The surface of the chemotaxis protein CheW that this binder covers is made mostly of β-strands, with a short stretch of helix at one side. It offers an exposed strand edge for backbone pairing, a patch of aliphatic side chains, and several charged residues around the rim.

The target sequence: MTKNIRQFVEFKIGEEEYGIDILQVKTIERMMPITRVPKAPKFVEGVINLRGEIVPVIDLKKRFDLPSGETTDNTRIIIVSVDDITMGMIVDSATEVVQLAQDAIEPAPPITGSIDSDYLDGVGKIDGRLLILLNVAQLLKPQEISQLAQM

The starting design, a 72-residue minibinder: MVKIYPGGTPIVIFLPDDTARVLYNYEDGLKFLEEAVEEYKSKAVKEALKLYKENEKEFKGPHSYIIKIVDN

Predicted structure:
């Protein structure tokens, strides 16, 4: 009998650790050229050519109003699926899948530093660390989802 | 080195450079690994492909696996 275990892609922005449910993730890619689209919605960093598919990419640092940093050899683009829309998210690293029992996941406090708790599924405890669990479906407002779907 | 973790639904394969693919059937994983052998020219990736083929029944089954390929 399988316990209620959830799997998350672990990634970093700055020194903070985040998780995305593995079922929302399609791929993790190296950085590749991002083509700016001058009239695209402001939350869109640009588009990439992912094996012939044009995929919009957002910068989570800008979404969370966090300080910008430099692209490094560890920088990755996590490709996710949200409401039948494929998009990429630029992160500082993405190296692991972690497993959390449901009882290791707690609701996010209403005030969690610089990140609005509306973006979160909760906070996970693993190996003495805290993992901020993002709800990818909540990163975008309905009108923003509609804008991405028209691209 | 190849690490395999039973759990969840999909097959997740991390290549040595920490790129990854989330796959929902054996054949897509096989194609991905065959392409990676040619691109990465890595003993670890070749070993992962061999183990993947040797365990076809498991990877066609209902369980999820996480395969993390690490160069020595």

In the starting model, the binder's third strand paired with the target, Ala20 and Val22 forming backbone hydrogen bonds with target Ile28 and Lys26. From the neighboring strand, binder Val12 and Phe14 reached the aliphatic patch, while binder Asp17, in the loop between these strands, met the target's arginines. All structures and binding effects described here were computed, and none was measured. Each trial was built on, and compared with, the best design up to that point, called the current lead.

Trial 1 changed Ala20 to Gln, and the variant was predicted to bind far less strongly than the current lead. Alanine had sat in the paired strand, hydrogen-bonded through its backbone to target Ile28 and resting against that residue. With glutamine, no reliable bound arrangement emerged. A long polar side chain probably could not fit where a methyl group had sufficed.

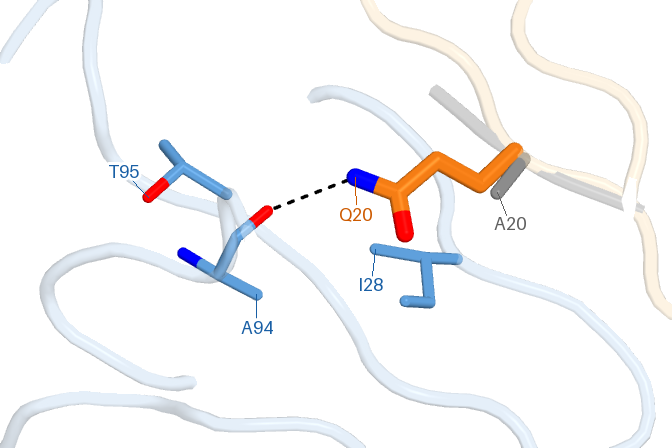
Ala20 to Gln near target Ile28, Ala94 and Thr95, with the old side chain in gray, the new one in orange and target residues in blue. Each close-up shows one of several predicted models, with close polar atoms joined by dashes; the text follows the consensus of the predictions, so the two can differ.

In trial 2, Phe14 to Trp left predicted binding about the same. Phenylalanine, on the second strand, lay against target Ile28, Thr95, Glu96 and Val97. Tryptophan kept these contacts and reached target Ala94, and binder Thr19 came to touch Ile28, but the salt bridge from binder Lys68 to target Glu96 disappeared. Gains and losses may have cancelled, and phenylalanine stayed.

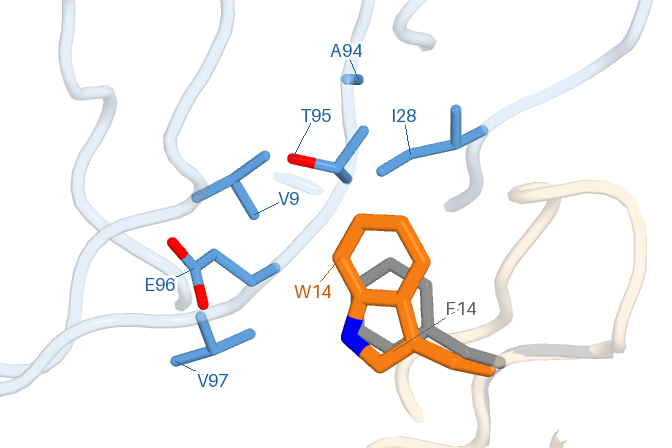
Phe14 to Trp among target Ile28, Ala94, Thr95, Glu96 and Val97.

Trial 3 took Tyr40 to Trp, and modelled binding resembled that of the current lead. Both side chains, projecting from the binder's first helix, only grazed target Arg30. A larger ring apparently had little to offer so far out on the rim, and it was not kept.

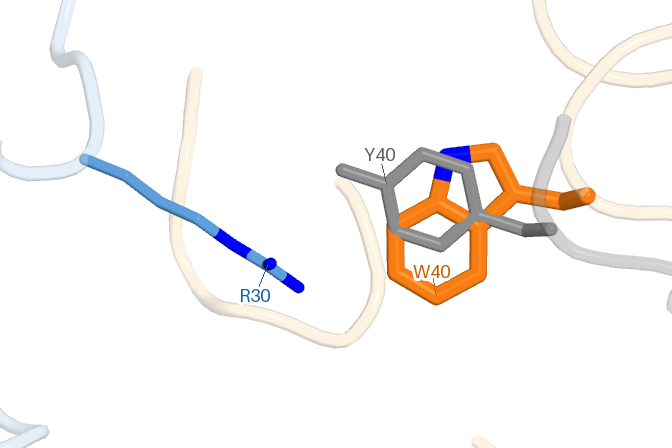
Tyr40 to Trp beside target Arg30.

The variant in trial 4, Arg21 to Lys, was predicted to bind more strongly than the current lead. Arginine, in the paired strand, had leaned on target Thr27 while bringing its positive charge close to target Arg51. Lysine kept the Thr27 contact without that close approach. It is also positive, so the likely benefit was a shorter side chain holding its charge farther away. This variant became the lead.

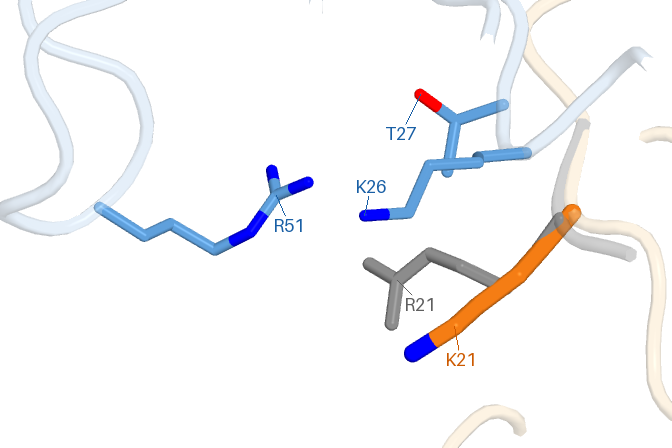
Arg21 to Lys near target Lys26, Thr27 and Arg51.

Trial 5 combined Asp18 to Ser, Lys21 to Gln and Tyr24 to Ile, which greatly weakened predicted binding. At the start of the paired strand, serine only brushed target Thr95, where aspartate had made firm contact. Glutamine still touched target Thr27, but isoleucine lost the hold that the loop tyrosine had on target Leu23. Contact thinned at both ends of the strand, although no single mutation could be blamed.

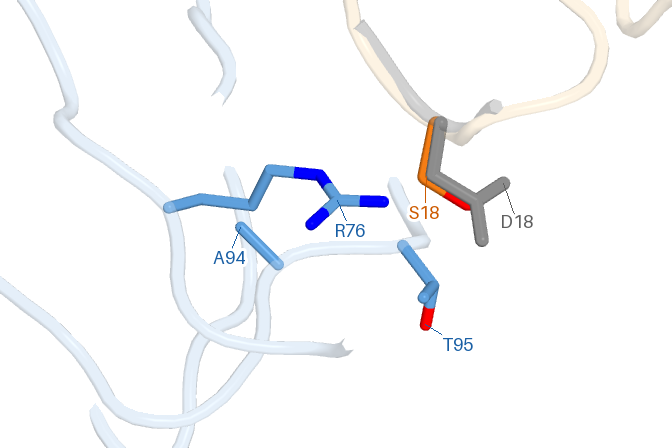
Asp18 to Ser, one of the combined mutations, near target Arg76, Ala94 and Thr95.

Trial 6 brought together Pro6 to Asn, Tyr24 to Trp and Tyr40 to Trp, and computed binding trailed that of the current lead. The first strand lost the backbone hydrogen bond from Pro6 to target Gln99. Trp24 still met target Leu23, whereas Trp40 made no lasting contact, and binder Glu39 lost its salt bridge to target Arg30. Trp40 alone had been neutral in an earlier lead, which pointed tentatively to the other mutations or to the combination.

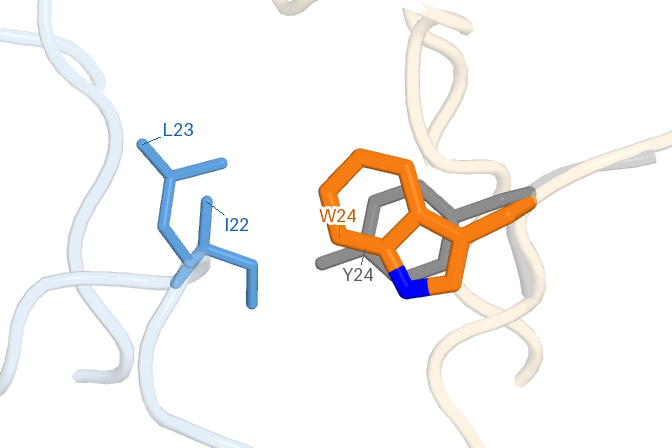
Tyr24 to Trp, one of the combined mutations, beside target Ile22 and Leu23.

In trial 7, the Gly8 to Asp variant was expected to bind more strongly than the current lead. Glycine, in the loop after the first strand, had no stable contact with the target, and aspartate lightly touched target Ile5 and Gln7. Such faint contacts hardly explained the gain, though replacing a flexible glycine may have steadied the loop. Asp8 was carried forward with Lys21.

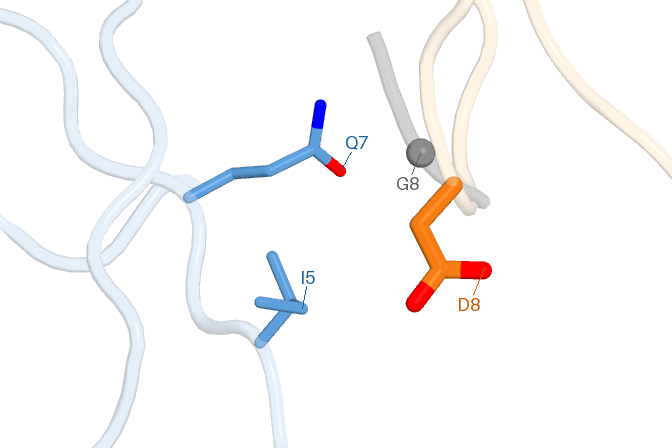
Gly8 to Asp near target Ile5 and Gln7.

Trial 8 made Asp18 to Thr, Val22 to Met and Lys68 to Glu, sharply weakening modelled binding. Threonine kept the contact with target Thr95 and added a hydrogen bond to target Arg76. Methionine preserved the backbone pairing with target Lys26 but no longer packed against that residue. On the fourth strand, Lys68 had formed a salt bridge with target Glu96 and a hydrogen bond to the Thr95 backbone; glutamate lost both and set one negative charge near another. Elsewhere, binder Asp8 gained a backbone hydrogen bond to target Gln7, and Tyr24 left target Leu23. The charge reversal was a plausible culprit, but it was not isolated.

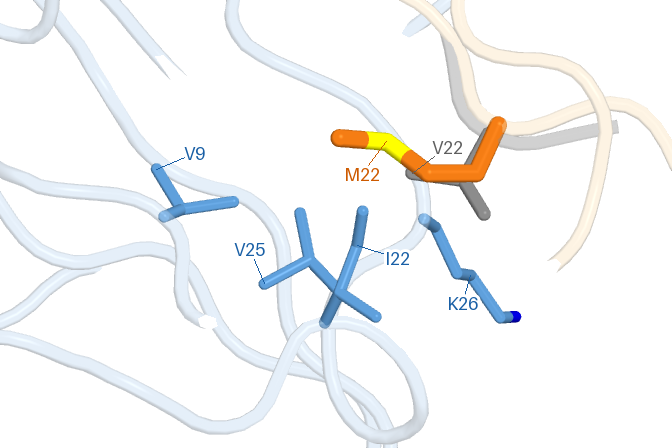
Val22 to Met, one of the combined mutations, among target Ile22, Val25 and Lys26.

With Asp17 to Lys, Asp18 to Ile and Thr19 to Glu in trial 9, predicted binding fell far behind that of the current lead. Asp17 had formed a salt bridge with target Arg30 and a hydrogen bond involving the backbone with target Arg76. Asp18 had touched target Thr95, and Thr19 had lain against target Glu29 and Arg30. The variant could not be placed on the target with confidence. Lysine facing arginines and glutamate facing Glu29 could each have been repulsive.

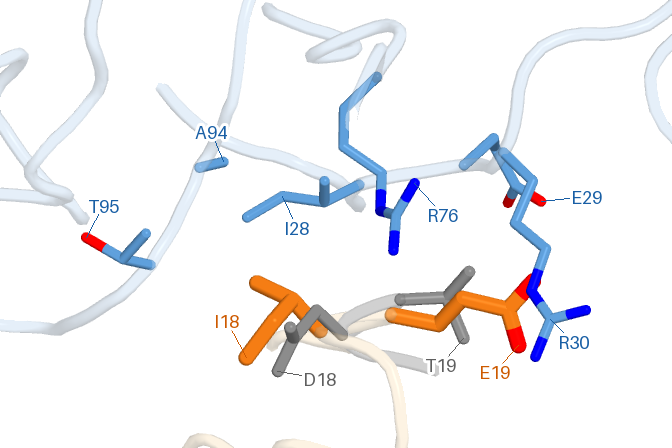
Asp18 to Ile and Thr19 to Glu near target Glu29, Arg30, Arg76 and Thr95.

Trial 10 changed Met1 to Gly, and the variant was predicted to bind less strongly than the current lead. Neither residue engaged the target steadily, and the only change in contacts was a new backbone hydrogen bond from binder Asp8 to target Gln7. The contacts did not account for this loss.

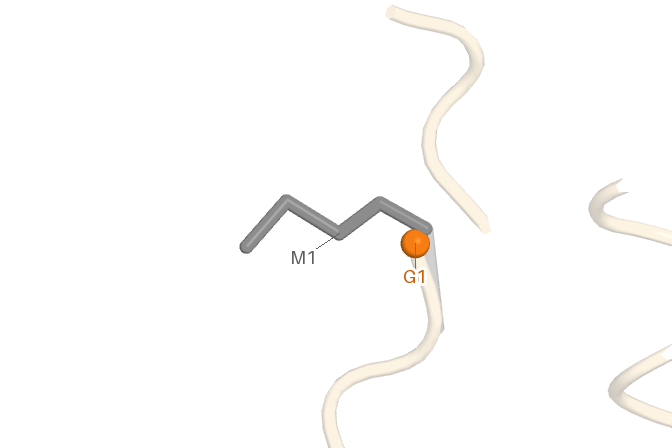
Met1 to Gly, with no target residue near enough to be drawn.

In trial 11, Lys21 to Arg weakened computed binding. Contact with target Thr27 persisted, but the positive charge again came close to target Arg51. Reversing the mutation of trial 4 thus reversed its effect, supporting repulsion as the explanation.

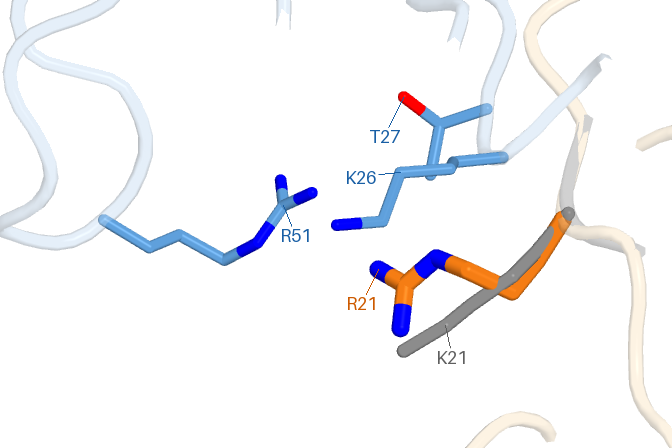
Lys21 to Arg near target Lys26, Thr27 and Arg51.

Trial 12 took Val12 to Leu, and modelled binding trailed that of the current lead. Leucine still met target Ile22, but its neighbors suffered: binder Pro10 left Ile22, Phe14 left target Glu96, and Thr9 lost a backbone hydrogen bond to target Gln7. The longer side chain may have propped the second strand away from the surface.

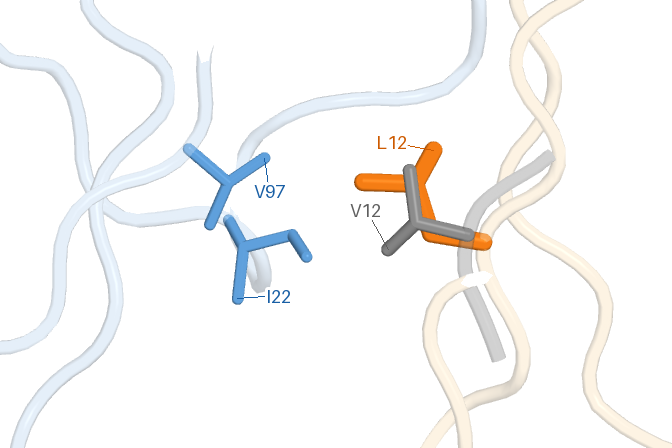
Val12 to Leu near target Ile22 and Val97.

The Asp17 to Glu variant of trial 13 was predicted to bind far less strongly than the current lead. Aspartate had engaged target Arg30 and Arg76, whereas glutamate yielded no dependable model of the complex. The charge was unchanged, so this position seemed to need aspartate's short reach, or its suitability for a tight turn, as well.

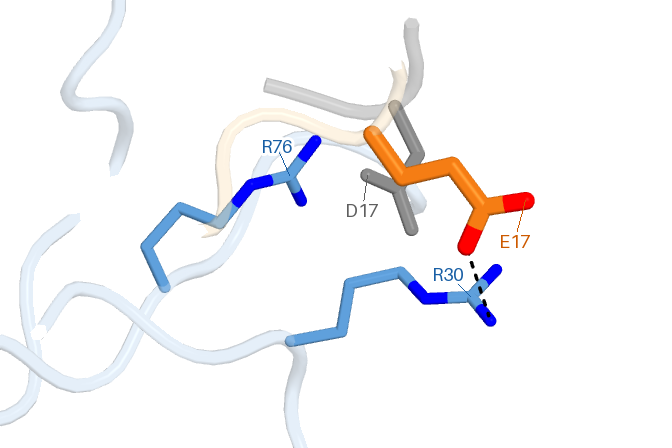
Asp17 to Glu near target Arg30 and Arg76.

In trial 14, Gly7 to Lys weakened predicted binding. This glycine in the first strand had skimmed target Gln7 and Gln99. Lysine found no steady partner, and the flanking backbone hydrogen bonds, binder Pro6 to Gln99 and binder Thr9 to Gln7, were both lost. Glycine probably allowed a backbone shape or closeness that lysine did not.

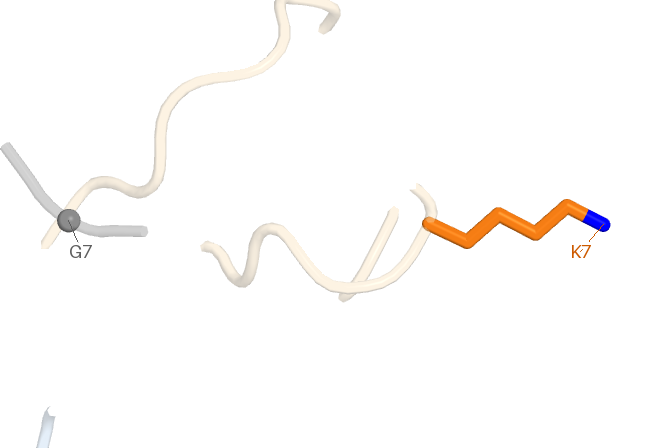
Gly7 to Lys, with the old binder laid onto the new pose and no target residue near enough to be drawn.

Trial 15 combined Lys21 to Arg, Tyr24 to Gln and Lys68 to Glu, and computed binding lagged far behind that of the current lead. Arginine again approached target Arg51, glutamine lost the contact with target Leu23, and glutamate gave up the bonds to target Thr95 and Glu96. Binder residues 6 to 10 also rearranged their contacts. Arg21 alone had cost less, so the other mutations probably added to the damage.

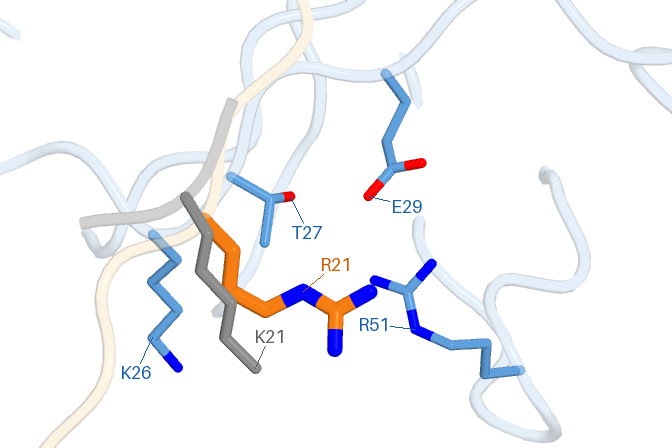
Lys21 to Arg, one of the combined mutations, near target Lys26, Thr27, Glu29 and Arg51.

Trial 16 changed Val22 to Leu, and the variant was expected to bind far less strongly than the current lead. Valine had nestled against target Ile22, Val25 and Lys26 while pairing with the Lys26 backbone. With leucine, the bound position became uncertain. Valine's compact, β-branched shape probably suited both the strand and the space. Flexible methionine had kept the pairing in trial 8, though that variant also fared poorly.

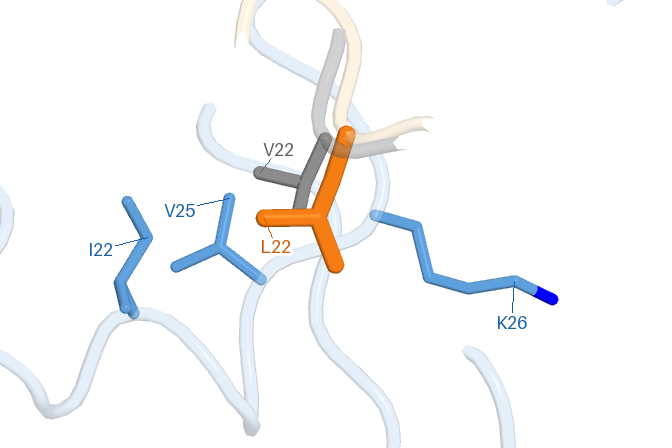
Val22 to Leu among target Ile22, Val25 and Lys26.

In trial 17, Asp8 to Leu, Thr9 to Lys and Lys68 to Tyr together strengthened predicted binding. Leucine settled against target Ile5 and Gln7, which aspartate had only grazed, and made a backbone hydrogen bond to Gln7 as position 9 lost its own. Tyrosine gave up lysine's bonds, instead lying against target Glu96 and hydrogen-bonding to the backbone of target Val97. Binder Val12 also reached Val97, while Pro10 and Tyr24 lost contact with the target's helix. Added nonpolar contact may have outweighed the losses, but the credit could not be divided. All three mutations entered the lead.

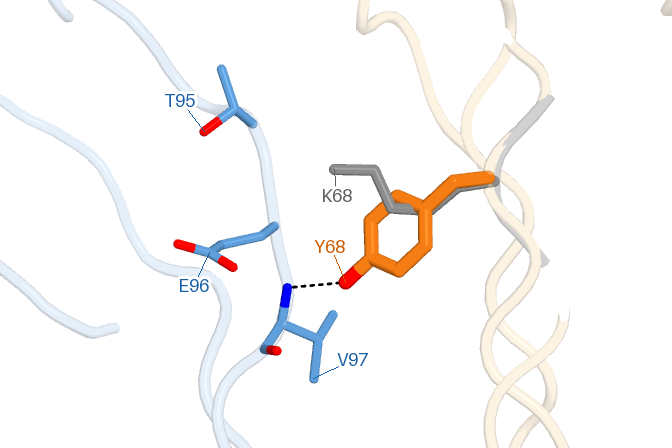
Lys68 to Tyr, one of the combined mutations, beside target Thr95, Glu96 and Val97.

Trial 18 made Lys21 to Arg in this new setting, and modelled binding trailed that of the current lead. Arginine kept the contact with target Thr27 and once more sat near target Arg51. Binder Pro10 regained target Ile22, but this apparently did not offset the repulsion.

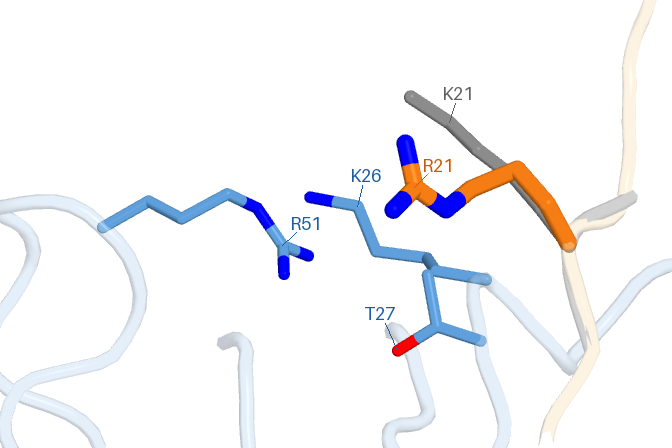
Lys21 to Arg near target Lys26, Thr27 and Arg51.

In trial 19, the Lys50 to Arg variant was predicted to bind about as strongly as the current lead. Neither side chain, on the second helix, made lasting contact with the target, so little effect was to be expected from an exchange that preserved charge. Lysine stayed.

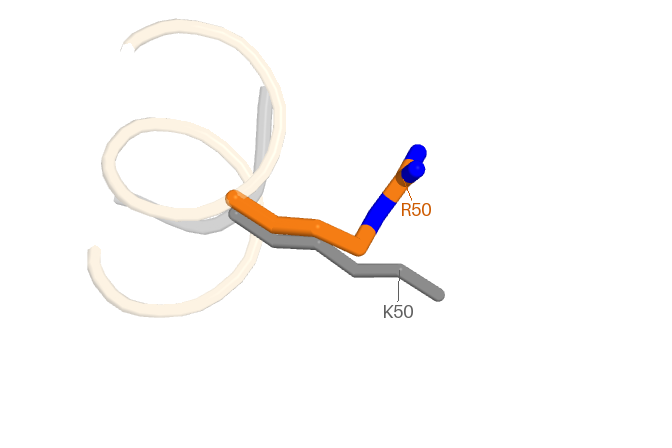
Lys50 to Arg, with no target residue near enough to be drawn.

The best design overall was that of trial 17, which differed from the start in carrying Leu8, Lys9, Lys21 and Tyr68. It was predicted to bind far more strongly than the starting design, through a confidently modelled interface.

Its sequence: MVKIYPGLKPIVIFLPDDTAKVLYNYEDGLKFLEEAVEEYKSKAVKEALKLYKENEKEFKGPHSYIIYIVDN

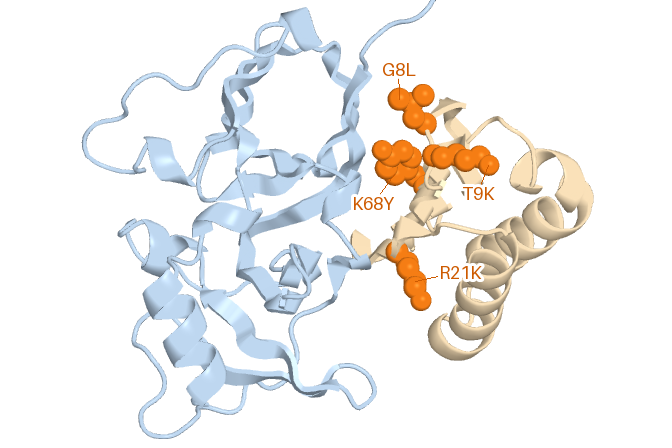
The whole final complex, with the target in pale blue, the binder in pale orange and the side chains that differ from the start as orange spheres.

Taken together, the predictions favored a binder strand paired with target Lys26 and Ile28, carrying small side chains: alanine at binder position 20 and valine at 22. Beside it, they favored valine at 12 against target Ile22 and Val97, an aromatic ring at 14 over Ile28 and Thr95 to Val97, and aspartate at 17 for Arg30 and Arg76. Lysine was preferred at 21, near target Arg51, and glycine at 7. Leucine at 8 against target Ile5 and tyrosine at 68 against Glu96 were favored as part of a set with Lys9.

The predictions disfavored longer side chains at binder positions 12, 17, 20 and 22, even conservative ones, and arginine at 21. Glutamate at 68 and replacements of Asp18 appeared only in combinations that fared poorly, so they warranted caution without being individually implicated. The substitutions tried at helix positions 40 and 50 brought no predicted gain.